Refining a minibinder against an HxlR-type protein

The target is an HTH hxlR-type domain-containing protein from Actinomycetes, where HTH stands for helix-turn-helix. The site spans helices, strands and loops, and it is rich in arginine, with a few acidic and hydrophobic side chains mixed in.

The target sequence is: MLRQDWSDHPCPIARSLDVVGDPWVLLVLREALLGTTRFEKFRVILEVADNVLSRRLAKMVDAGLLRRSQYRGRQRTHDEYVITDAGADLLPVLDALAQWGERYTQAPVRHMEMSIAHRDRDHTSTSATVCSACGEPLTATDRIYQRQWAGSGS

The starting design is a helical minibinder of 90 residues: SSEVLRELGRVFANAPESEELENILDDVIDAVRDGEADEAIQTLRDQGEVLKEIGFDQNAPALVERAIREASLEEVAEAIARGEYLAPLQ

All structures here are computed, so every effect on binding is a prediction rather than a measurement. Each round makes one or more replacements in the baseline, the best design so far.

What does Ala81Tyr do in the binder's fifth helix, where alanine only grazes the target's Glu40, Arg43 and Val44? It is predicted to weaken binding, and the baseline stays. The model cannot place this variant reliably, leaving no contacts to explain why.

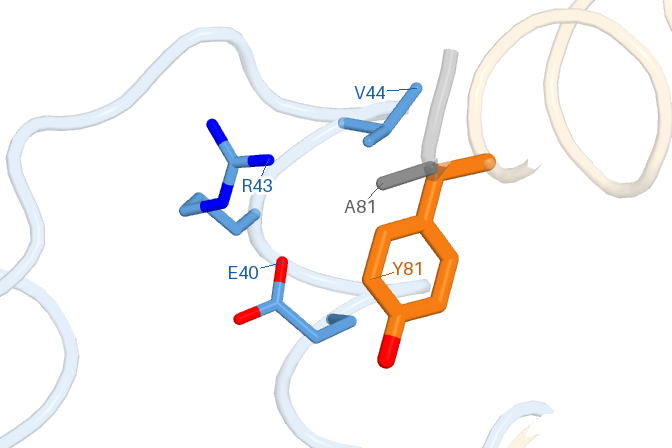
Ala81Tyr beside target Glu40, Arg43 and Val44, with the old side chain gray, the new one orange and target residues blue. These views use one predicted model apiece and draw its polar contacts as dashes; a bond that most other predictions lack is treated as absent in the text.

How about Asp30Ala with Thr43Ser? Asp30, in the second helix, rests against target Arg76 and hydrogen bonds to His78, while Thr43, in the third, brushes target Gln75. Predicted affinity is lower, with no dependable pose. Losing a polar group at position 30 may matter, but the two effects cannot be separated.

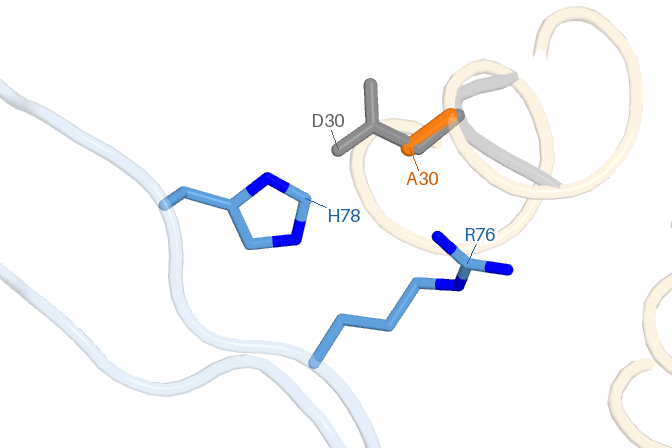
Asp30Ala near target Arg76 and His78, with the variant overlaid on the earlier pose.

What follows from Asp27Asn? This second-helix aspartate nestles against a target loop, hydrogen bonding to the backbone of Arg74, Gln75 and Arg76, and to nearby His78. The replacement is predicted to diminish binding, and the pose becomes uncertain. Asparagine removes the charge and swaps an acceptor oxygen for a donor group, probably a poorer match for backbone NH groups.

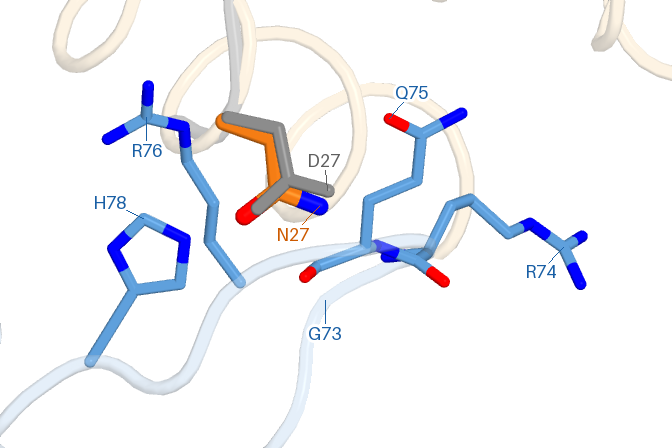
Asp27Asn overlaid on the earlier pose, beside target Gly73 to Arg76 and His78.

Does Glu84Ile matter, at a fifth-helix position with no lasting target contact? Predicted affinity is much higher, and this variant becomes the baseline. Isoleucine makes no lasting contact either. Elsewhere, binder Ile24 now meets target Arg74, while binder Tyr85 and Leu89 lose touch with target Val44 and Trp149, respectively. These changes do not readily explain the gain.

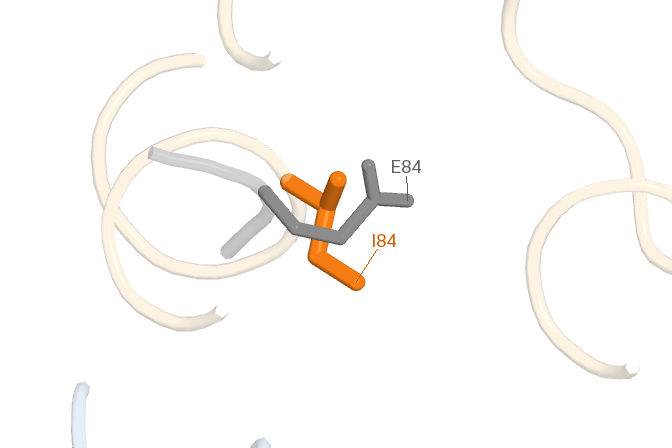
Glu84Ile, with no target residue close enough to draw.

What happens when Asp27Tyr accompanies Glu78Ile? Asp27 holds the target loop, and Glu78, in the fifth helix, forms a salt bridge with target Arg43. The pair is predicted to weaken binding greatly, and no reliable pose emerges. Removing two negative charges from an arginine-rich interface is a plausible cause, though neither replacement can be singled out.

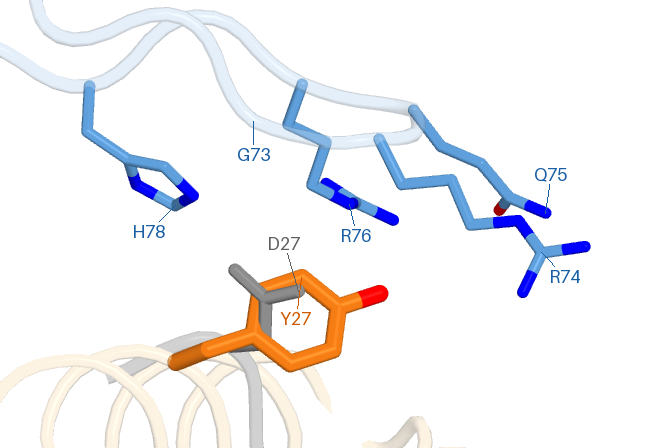
Asp27Tyr beside target Gly73 to Arg76 and His78.

What does Asn23Asp change, where the second helix hydrogen bonds to target Arg38? Predicted affinity is about the same, so Asn23 stays. The hydrogen bond becomes a salt bridge, which may add little because binder Glu22 and Asp26 already pair with that arginine.

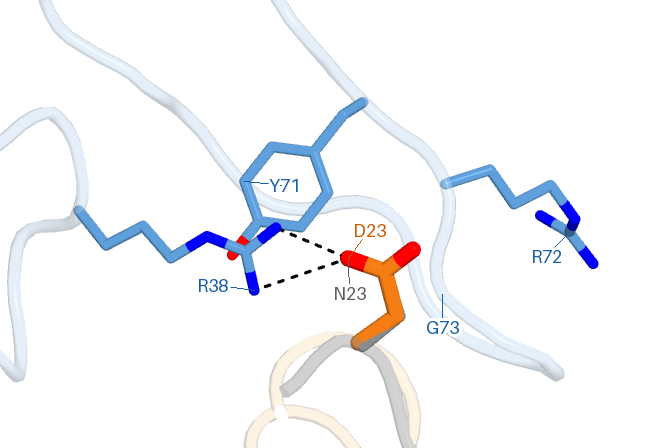
Asn23Asp with target Arg38, Tyr71, Arg72 and Gly73.

How does Asp27Glu fare, keeping the charge at the target loop but lengthening the side chain? It is predicted to diminish binding. Glutamate still hydrogen bonds to target His78 and the Arg74 backbone, but loses the backbone of Gln75 and Arg76. Binder Asp26 also lets go of target Tyr71 and His78. Despite new salt bridges elsewhere, the extra length seems to spoil a close fit.

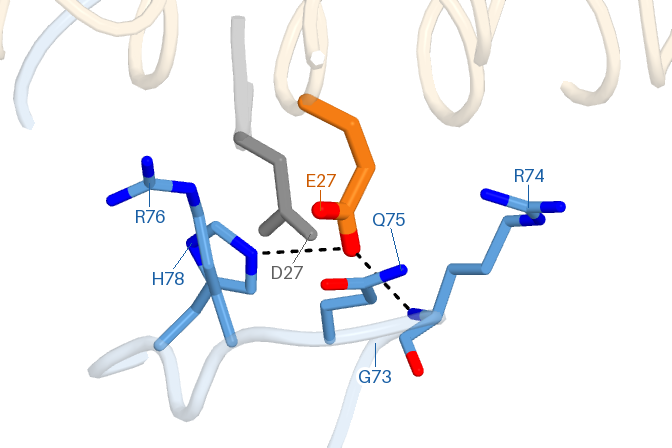
Asp27Glu beside target Gly73 to Arg76 and His78.

What about Arg82Trp, where the fifth helix leans on target Val44? Predicted affinity is lower. Tryptophan hardly reaches the valine, perhaps because its rigid ring cannot settle where the flexible arginine does.

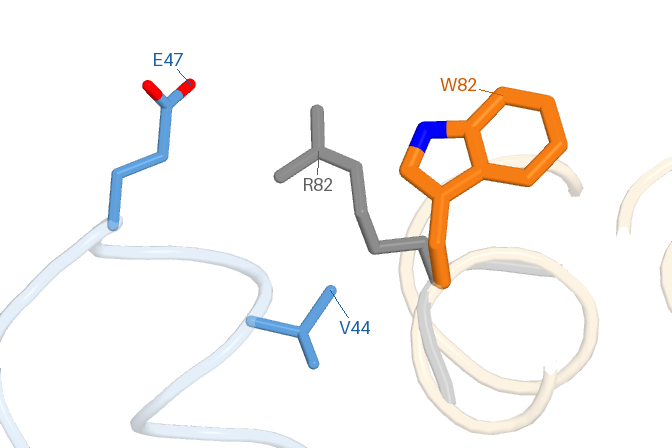
Arg82Trp near target Val44 and Glu47.

What is the effect of Tyr85Leu, at a fifth-helix ring lying against target Glu40 and Lys41? It is predicted to weaken binding sharply. The binder has no trustworthy placement, suggesting that a branched side chain cannot substitute for the broad, flat ring.

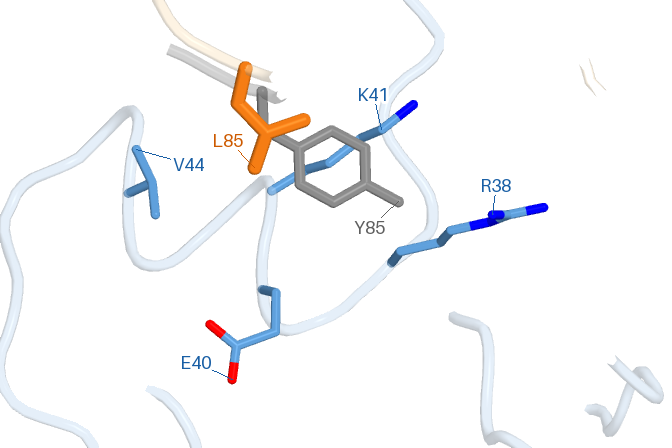
Tyr85Leu with target Arg38, Glu40, Lys41 and Val44.

And Tyr85His, which offers those same target residues a different ring? Predicted affinity is lower, though the drop is smaller than with leucine. Histidine keeps both contacts and adds target Val44, while binder Glu19 pairs with target Arg38. An aromatic ring may preserve part of tyrosine's role, but the contacts do not explain the shortfall.

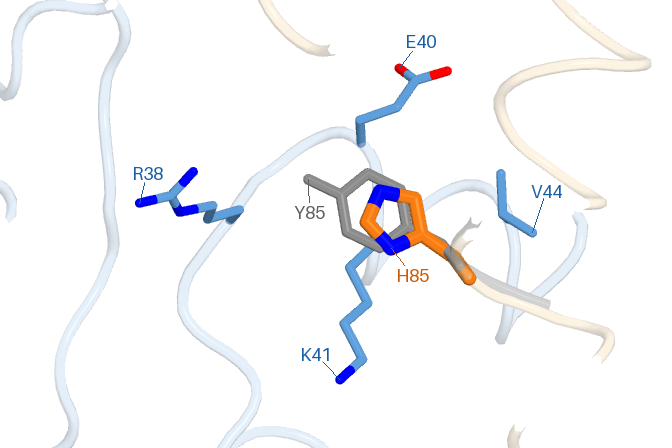
Tyr85His with target Arg38, Glu40, Lys41 and Val44.

What do Arg33Trp and Glu39Leu do together? Arg33, in the second helix, pairs with target Glu40 but sits near the like-charged Arg43. Glu39, in the third, pairs with target Arg76. The combination is predicted to diminish binding greatly. The binder shifts, with Trp33 hydrogen bonding to target Glu40 and Leu39 touching target Arg74, and the contacts around target Arg38 rearrange. Giving up both original salt bridges probably contributes.

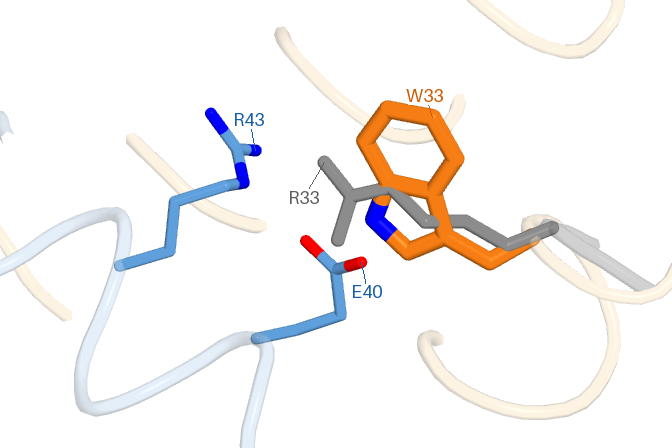
Arg33Trp near target Glu40 and Arg43, with the old binder overlaid on the new pose.

Does Gln90Leu make a difference at the binder's tail, whose backbone hydrogen bonds to target Arg110? Predicted affinity is essentially unchanged, and Gln90 stays. Leucine keeps that bond, which needs no particular side chain, and adds a contact with target Trp149 that apparently counts for little.

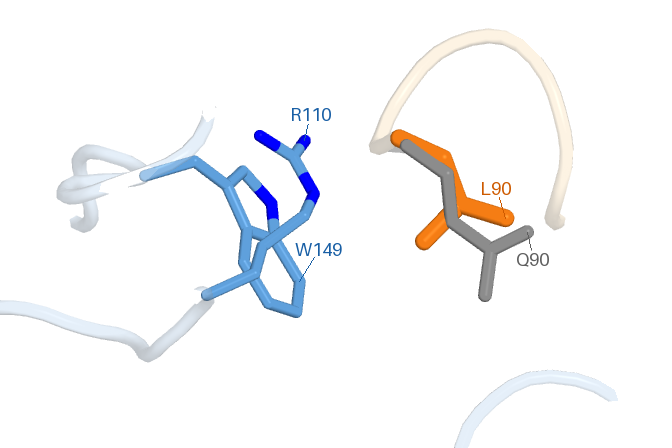
Gln90Leu with target Arg110 and Trp149.

What comes of Asp27Gln with Ala81Ile, changing both the loop-binding aspartate and the alanine that skims target Glu40, Arg43 and Val44? Predicted affinity is much lower. The pose moves, and Ile81 settles against target Glu40, Lys41 and Val44, while Gln27 has no stable partner. Losing the loop's hydrogen bonds is a likely cause, although this round does not isolate it.

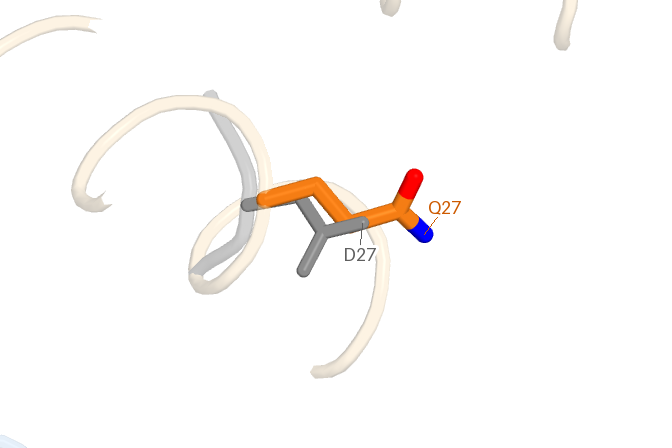
Asp27Gln, with the old binder overlaid on the new pose and no target residue near enough to draw.

How does the design respond to Glu39Thr, at the third helix's salt bridge to target Arg76? The replacement is predicted to weaken binding. Threonine, short and neutral, seems unable to engage the target. Binder Glu36 picks up the arginine, but binder Asp27 loses its bond to that residue's backbone.

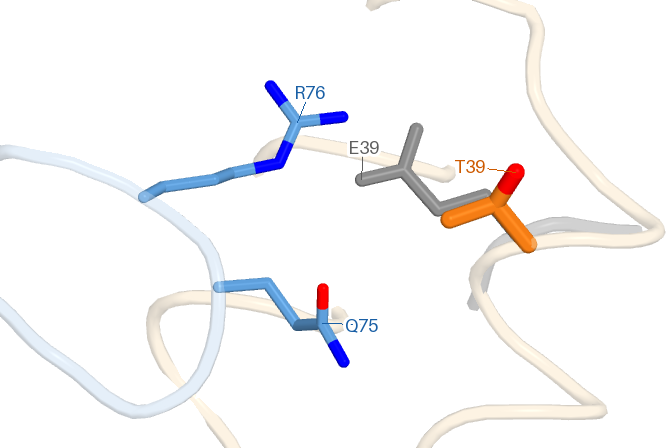
Eye-level close-up of Glu39Thr near target Gln75 and Arg76.

What does Gln58Glu do in a binder loop with no persistent target contact? Predicted affinity holds about level, and the baseline stands. Glutamate finds no partner either, so its charge presumably goes unused.

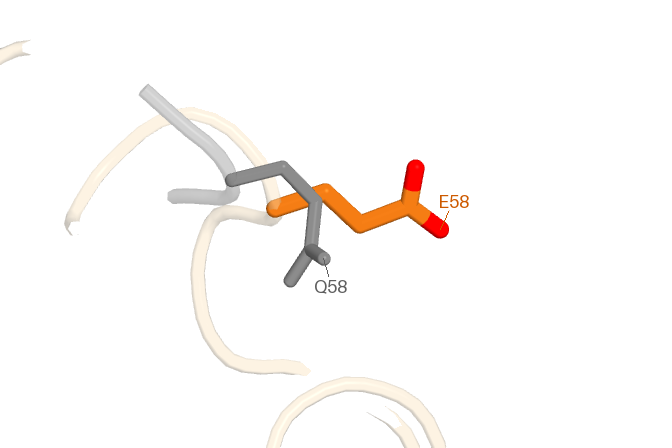
Gln58Glu, with no target residue close enough to draw.

What happens with Asp30Ser and Ala81Tyr combined? Asp30 touches target Arg76 and hydrogen bonds to His78, but lies near the negative Glu40. Ala81 only skims the target helix. The pair is predicted to boost binding greatly, and both replacements join Ile84 in the baseline. Ser30 hydrogen bonds to target Arg76, Tyr81 rests on target Glu40, and binder Glu19 gains a salt bridge to target Arg38. Serine may relieve charge repulsion while staying polar. Since Ala81Tyr alone lowers predicted affinity in the starting design, its effect may depend on its surroundings, and neither replacement earns sole credit.

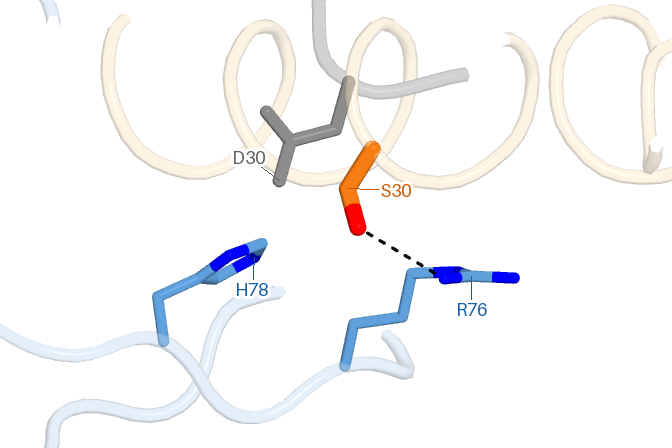
Asp30Ser with target Arg76 and His78.

What does Ile24Leu do, at a second-helix position with no consistent target contact in this baseline? It is predicted to strengthen binding and is carried forward. Leucine lies against target Arg74, perhaps because branching farther from the backbone suits the arginine's hydrocarbon stem. Binder Ile29 regains contact with target Glu40 and binder Arg33 pairs with target Asp50, although binder Asp27 and Ala31 give up some loop contacts.

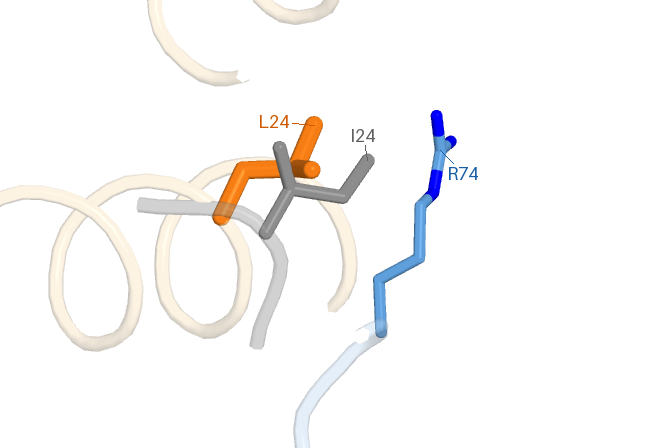
Ile24Leu beside target Arg74.

The best design overall combines Ile24Leu, Asp30Ser, Ala81Tyr and Glu84Ile. Its interface is modeled with confidence, and its predicted affinity is much higher than the starting design's.

Its sequence is: SSEVLRELGRVFANAPESEELENLLDDVISAVRDGEADEAIQTLRDQGEVLKEIGFDQNAPALVERAIREASLEEVAEAIYRGIYLAPLQ

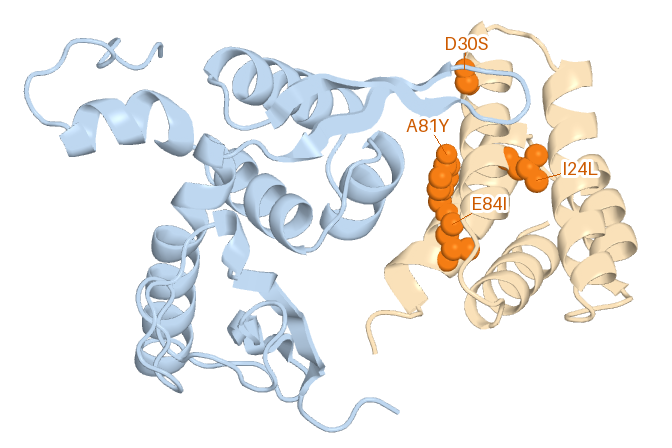
The final complex, with the target pale blue, the binder pale orange and side chains that differ from the start as orange spheres.

Against this target, the predictions favor an acidic binder face with precisely placed side chains. Asp27 hydrogen bonds to the target's loop backbone and His78, and is preferred over even asparagine or glutamate. Glu39 is favored opposite target Arg76. Binder Glu22 and Asp26 pair with target Arg38, and binder Glu78 with target Arg43, though none of these is tested alone. Extra acid at binder positions 23 or 58 brings no predicted benefit.

Around those charges, the predictions favor leucine at binder position 24, a large aromatic ring at 85, and a small, polar serine at 30 together with tyrosine at 81. They also favor isoleucine at 84, for reasons the contacts leave open. They argue against replacing Asp27, shrinking Tyr85, putting tryptophan at 82, or trading the interface's salt bridges for hydrophobic bulk.